# A minibinder against the FKBP3 isomerase domain

The starting design was a 63-residue helical minibinder, seated against the FKBP-type domain of the human peptidyl-prolyl cis-trans isomerase FKBP3. All structures and binding outcomes here were computed rather than measured.

Target sequence: GDVVHCWYTGTLQDGTVFDTNIQTSAKKKKNAKPLSFKVGVGKVIRGWDEALLTMSKGEKARLEIEPEWAYGKKGQPDAKIPPNAKLTFEVELVDID

Starting binder: QQQQQFEKAAKELEKELKKKYPKLFKKTLKAAKKGGMDALPDGKYPPGFLNMMQEYMQLMQQQ

This is the structural model for those sequences.
Amino acid sequence: GDVVHCWYTGTLQDGTVFDTNIQTSAKKKKNAKPLSFKVGVGKVIRGWDEALLTMSKGEKARLEIEPEWAYGKKGQPDAKIPPNAKLTFEVELVDID
Amino acid sequence: QQQQQFEKAAKELEKELKKKYPKLFKKTLKAAKKGGMDALPDGKYPPGFLNMMQEYMQLMQQQ
């Protein structure tokens, strides 16, 4: 149940970025803040929960998550994630509460 | 004037949530209003949805 704070970029196998909180413009960078959420309780896909529970503060990791630990056969249409999608995330854990 | 800025920002973010995450927003809004982000039903939520929903709930708290 700890609360983690992280930066991330998620990509599909074709290289498409489907989700990120890393901003590239100077105006957006001043308003950017890390994502906060309670880890280990299923608020995010299992691949995230498992990885973040083992990471240390300040650690950067590249996560390659098979569909069974991501969104499975259903995918996530709202997030433009198709069925059976393997996902790649670059994640930086910046703080643990 | 600060309250008007919060109300405008909340309405704009609500529009973006309905556009980008329509089913997730519909599924979660009632629970979130009752008990915050901890009260969301079980689900493997996209990080981008969590980001936007958290900000939206914070703006709603400012009204």

Around the start of its second helix, binder residues 21–24 gathered about target Asp78. In the following loop, binder Lys44 lay against target Val44, Ile45 and Tyr71, while binder Tyr45 shared a backbone hydrogen bond with target Lys43. The third helix began with Pro47 against target Tyr8 and Trp48, then ran past target Leu35 and Ser36.

Each mutant was compared with the parent sequence, meaning the best design up to that point. Residues belong to the binder unless labelled as the target's.

## The second helix and the loop

Here Ala9→Met with Leu24→Ile kept predicted binding steady. Isoleucine preserved leucine's packing and backbone hydrogen bond with target Asp78, and position 9 stayed off the interface. New loop contacts, including a salt bridge from Asp42 to target Lys43, brought no net benefit, so the parent stood.

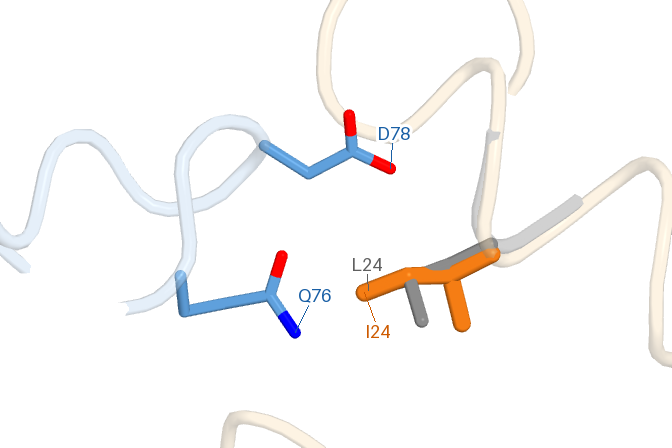
Leu24→Ile near target Gln76 and Asp78, with the old side chain gray, the new one orange and target residues blue. Each close-up shows one of several predicted models, with close polar atoms joined by dashes; a bond that most other predictions lack is treated as absent in the text.

Let's talk about Leu24→Ala, Pro46→Phe and Met52→Glu. Together they badly hurt predicted binding. Leu24 had touched target Asp78 and Pro46 target Ala79, while Met52 had no lasting contact. The mutant could not be placed reliably, so there were no new contacts to explain the loss.

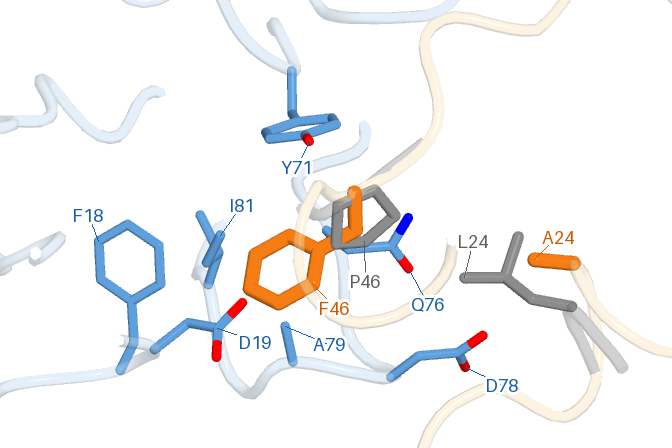
Pro46→Phe and Leu24→Ala, with target Tyr71, Gln76, Asp78 and Ala79.

Pro22→Tyr, Lys23→Tyr and Tyr45→Gly, compared with the parent sequence, were predicted to reduce affinity sharply. The first two altered residues beside target Asp78, and the third removed a ring that had rested on target Lys43. Losing a proline and adding a glycine may have loosened the backbone, but the modelled complex was too uncertain to tell.

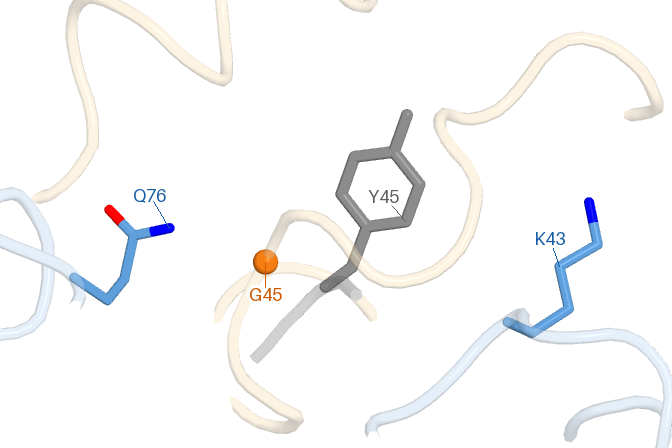
Tyr45→Gly, with target Lys43 and Gln76.

The binder bearing Gly43→Thr, Lys44→Ser and Gln54→His underperformed the parent in the predictions. Serine hydrogen-bonded to the backbone of target Val44 but kept only target Ile45 of lysine's packing partners, suggesting poorer coverage of this hydrophobic patch. Histidine lost glutamine's bond to the backbone of target Ser36, and position 43 remained peripheral.

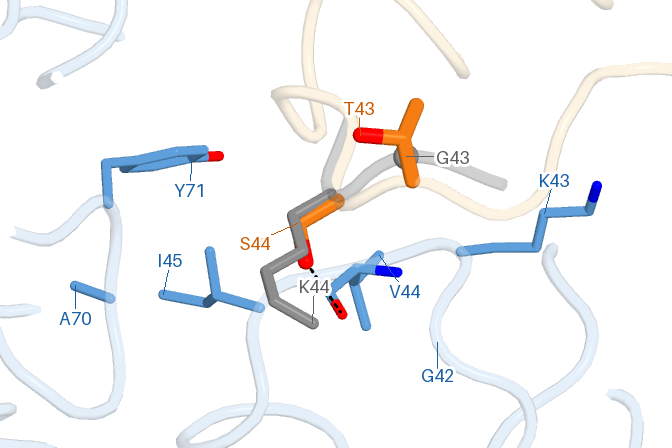
Lys44→Ser and Gly43→Thr near target Lys43, Val44, Ile45 and Tyr71.

Next came Leu24→Ala with Tyr45→Phe, and computed binding worsened. One substitution shortened a side chain that had met target Asp78, and the other removed a hydroxyl from the ring beside target Lys43. No dependable arrangement emerged, leaving the cause open and the starting design still the parent.

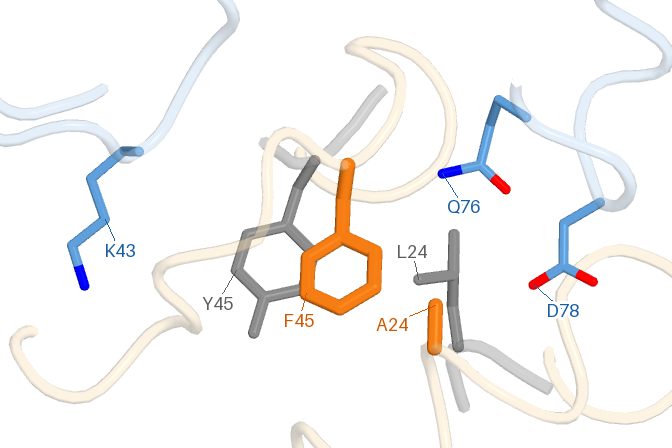
Tyr45→Phe and Leu24→Ala, with target Lys43, Gln76 and Asp78.

## The third helix and neighbouring contacts

Modelled engagement of the target by the Pro22→Gln, Leu50→Ile and Asn51→Trp mutant persisted essentially unchanged. Tryptophan kept the contact with target Leu35, which Ile50 also reached, and added packing and a hydrogen bond at target Lys33. Gln22 largely gave up proline's contact with target Asp78, so gains and losses may have cancelled. The parent was retained.

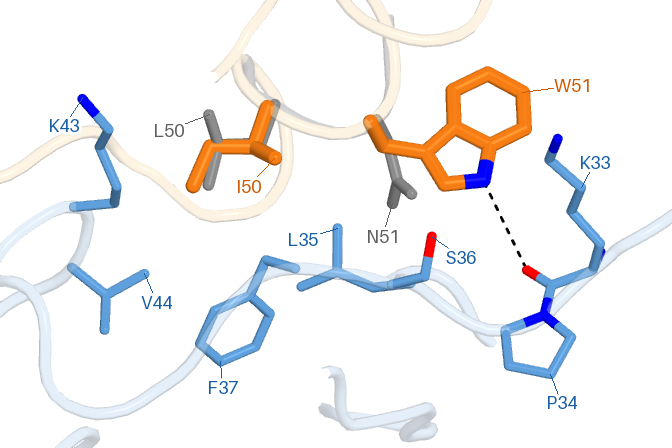
Asn51→Trp and Leu50→Ile near target Lys33, Leu35 and Phe37.

Here Leu24→Ile, Lys44→Pro and Asn51→Gln raised predicted binding greatly, and this mutant became the parent sequence. Ile24 again matched leucine's contacts. Proline covered target Val44, Ile45 and Tyr71 as lysine had, but with an uncharged ring that plausibly stiffened the loop. Glutamine, one methylene longer than asparagine, stayed on target Leu35 while hydrogen-bonding to target Asn21 and the backbone of target Lys33. Positions 44 and 51 were the likelier contributors, though neither was tested alone.

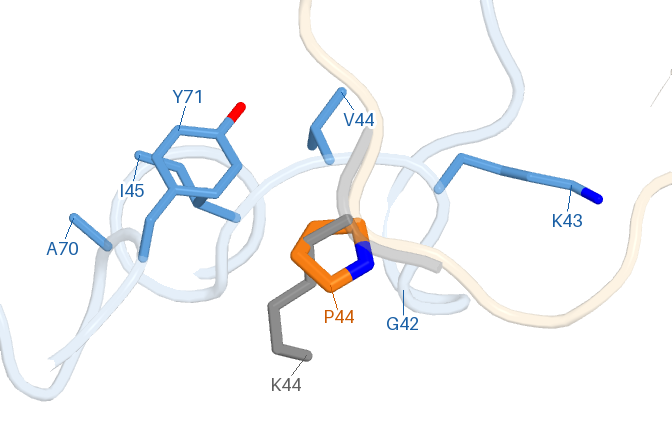
Lys44→Pro near target Val44, Ile45 and Tyr71.

Consider Tyr21→Glu with Gln51→Tyr. The pair hurt predicted binding severely. Tyr21 had lain against target Asp78 and Ala79, whereas glutamate brought a negative charge close to that aspartate, probably repelling it. The backbone bonds from Lys23 and Ile24 to target Asp78 also disappeared. Tyr51 still touched target Asn21 but no longer hydrogen-bonded to it.

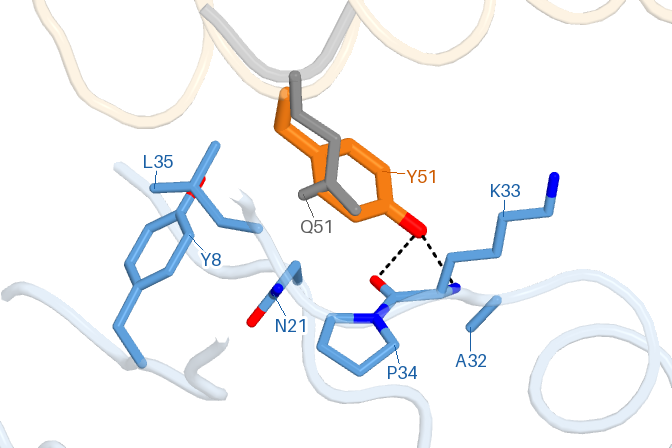
Gln51→Tyr near target Asn21, Lys33 and Leu35.

## The interface rim and beyond

Lys23→Arg with Gln58→Glu was predicted to enhance affinity slightly over the parent, and both were carried forward. Arginine kept the backbone bond to target Asp78 and added packing against target Pro77 and Asp78. Position 58, previously out of contact, now grazed target Lys33 with a complementary charge. Either could have helped, although Gln54 lost its bond to target Ser36.

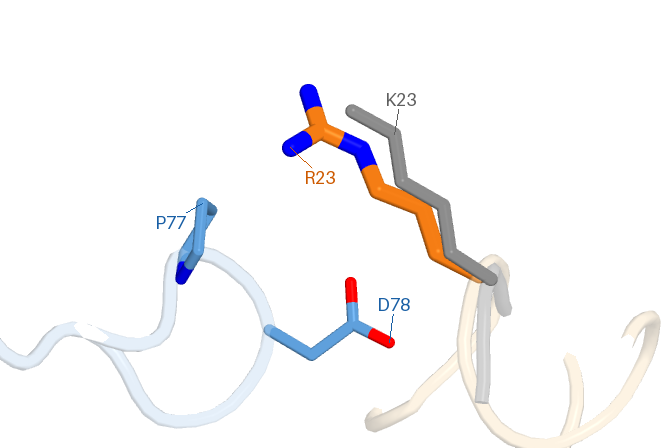
Lys23→Arg beside target Pro77 and Asp78.

The binder bearing Phe6→Tyr, Lys8→Arg and Asp42→Pro slightly outperformed the parent in the calculations and replaced it. Neither the two first-helix positions nor loop position 42 held a steady target contact before or after, so contacts did not explain the gain.

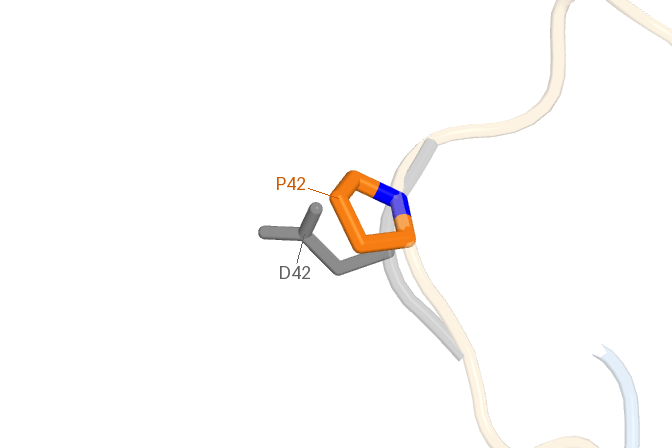
Asp42→Pro, with no target residue close enough to be drawn.

## The loop and its flanking helices

Next were the reversions Arg23→Lys, Ile24→Leu and Pro44→Lys, under which predicted binding worsened. Position 23 lost its packing against target Asp78, position 24 against target Gln76, and position 44 against target Val44. A new salt bridge from Asp38 to target Lys38 did not compensate. Since Gln51 remained, the reverted trio evidently mattered as a group in its own right.

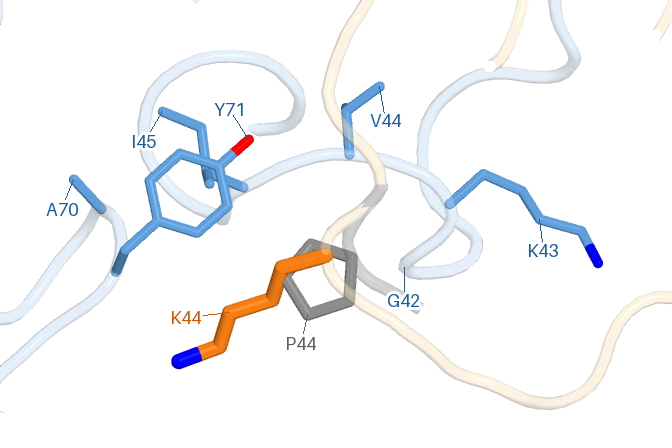
Pro44→Lys near target Val44, Ile45 and Tyr71.

Computed engagement of the target by the Asp38→Gln, Gly43→Gln and Gln51→Asp mutant waned. The two loop positions only brushed the target, as before. Aspartate stayed against target Leu35 but lost glutamine's hydrogen bonds to target Asn21 and Lys33. That fitted a side chain that was shorter and had no amide to donate a hydrogen bond.

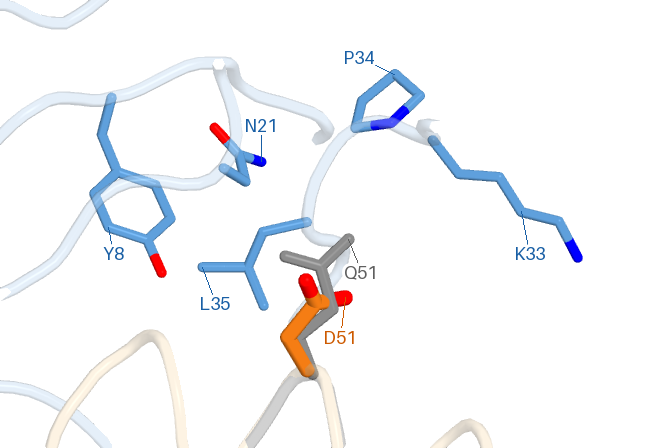
Gln51→Asp near target Asn21, Lys33 and Leu35.

Here Ala9→Met with Pro44→Asp lowered predicted binding slightly. Met9 again sat away from the target. Aspartate kept contact with target Val44 and Ile45 and gained a backbone bond to target Gly42, but let go of target Tyr71. The new bond may have softened the cost of putting a charge on a hydrophobic patch.

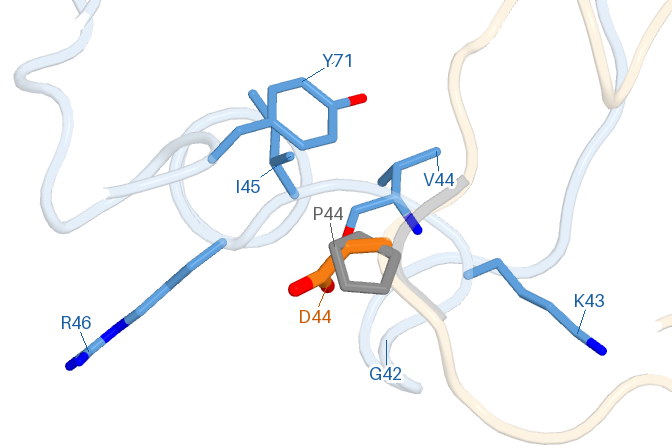
Pro44→Asp near target Gly42, Val44, Ile45 and Tyr71.

Let's turn to Pro46→Leu with Leu50→Asp, which hurt modelled binding greatly. Leu46 reached target Gln76 and Asp78 as well as proline's partner, target Ala79, while Asp50 lost leucine's contact with target Lys43. The backbone bonds from Met37 and Tyr45 to that lysine vanished too, suggesting that the loop had shifted at a cost the extra packing could not repay.

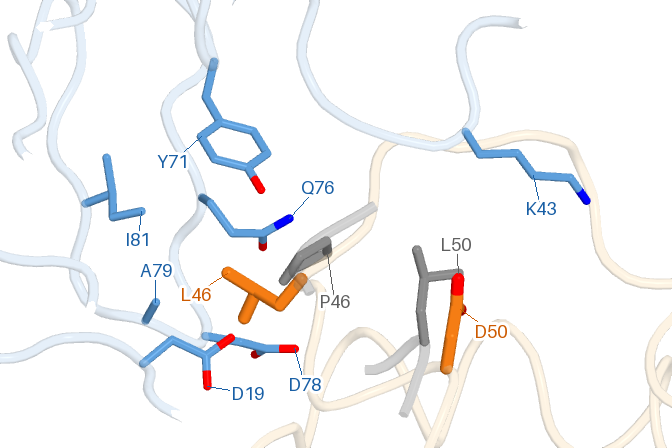
Pro46→Leu and Leu50→Asp, with target Lys43, Gln76, Asp78 and Ala79.

Arg23→Asn with Met37→Asp, compared with the parent sequence, was predicted to reduce affinity. Asparagine kept arginine's contacts with target Asp78 and even added a hydrogen bond. However, Asp37 lost methionine's backbone bond to target Lys43, Leu50 left that lysine, and Pro44 left target Tyr71. Disturbance around the loop may have outweighed the added bond.

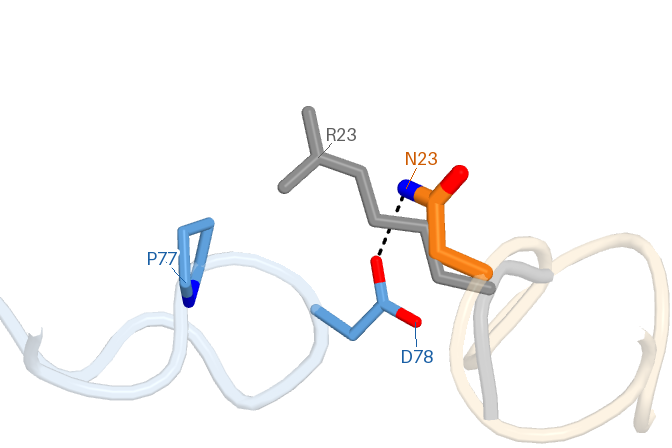
Arg23→Asn beside target Pro77 and Asp78.

## The whole interface

The best design carried Phe6→Tyr, Lys8→Arg, Lys23→Arg, Leu24→Ile, Asp42→Pro, Lys44→Pro, Asn51→Gln and Gln58→Glu. It was predicted to bind far better than the start, and its interface was modelled with confidence.

Final binder: QQQQQYERAAKELEKELKKKYPRIFKKTLKAAKKGGMDALPPGPYPPGFLQMMQEYMELMQQQ

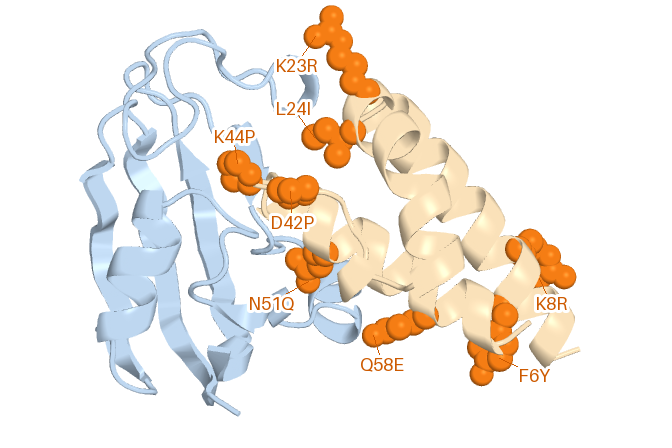
The final complex, with the target pale blue, the binder pale orange and side chains that differ from the start as orange spheres.

Because substitutions came in groups, the preferences at single positions remain inferences. The predictions favored a compact, nonpolar proline at position 44 against target Val44, Ile45 and Tyr71. At position 51 they favored glutamine, whose amide bonded to both target Asn21 and the backbone of target Lys33. Around target Asp78 they favored backbone hydrogen bonds from positions 23 and 24, with arginine and isoleucine supplying packing.

The best design also held target Lys43 through the backbones of Met37 and Tyr45 and the hydrophobic Leu50, and kept Pro46 on target Ala79. Pro47 met target Tyr8 and Trp48, and Gly48 bonded to target Tyr8 and Asp19, though neither position was varied. The predictions argued against combinations that put acidic residues at 21, 37, 50 or 51, trimmed position 24 to alanine, or replaced Tyr45 or Pro46. Extra contacts generally did not pay when they came at the expense of the backbone bonds to target Lys43 and Asp78.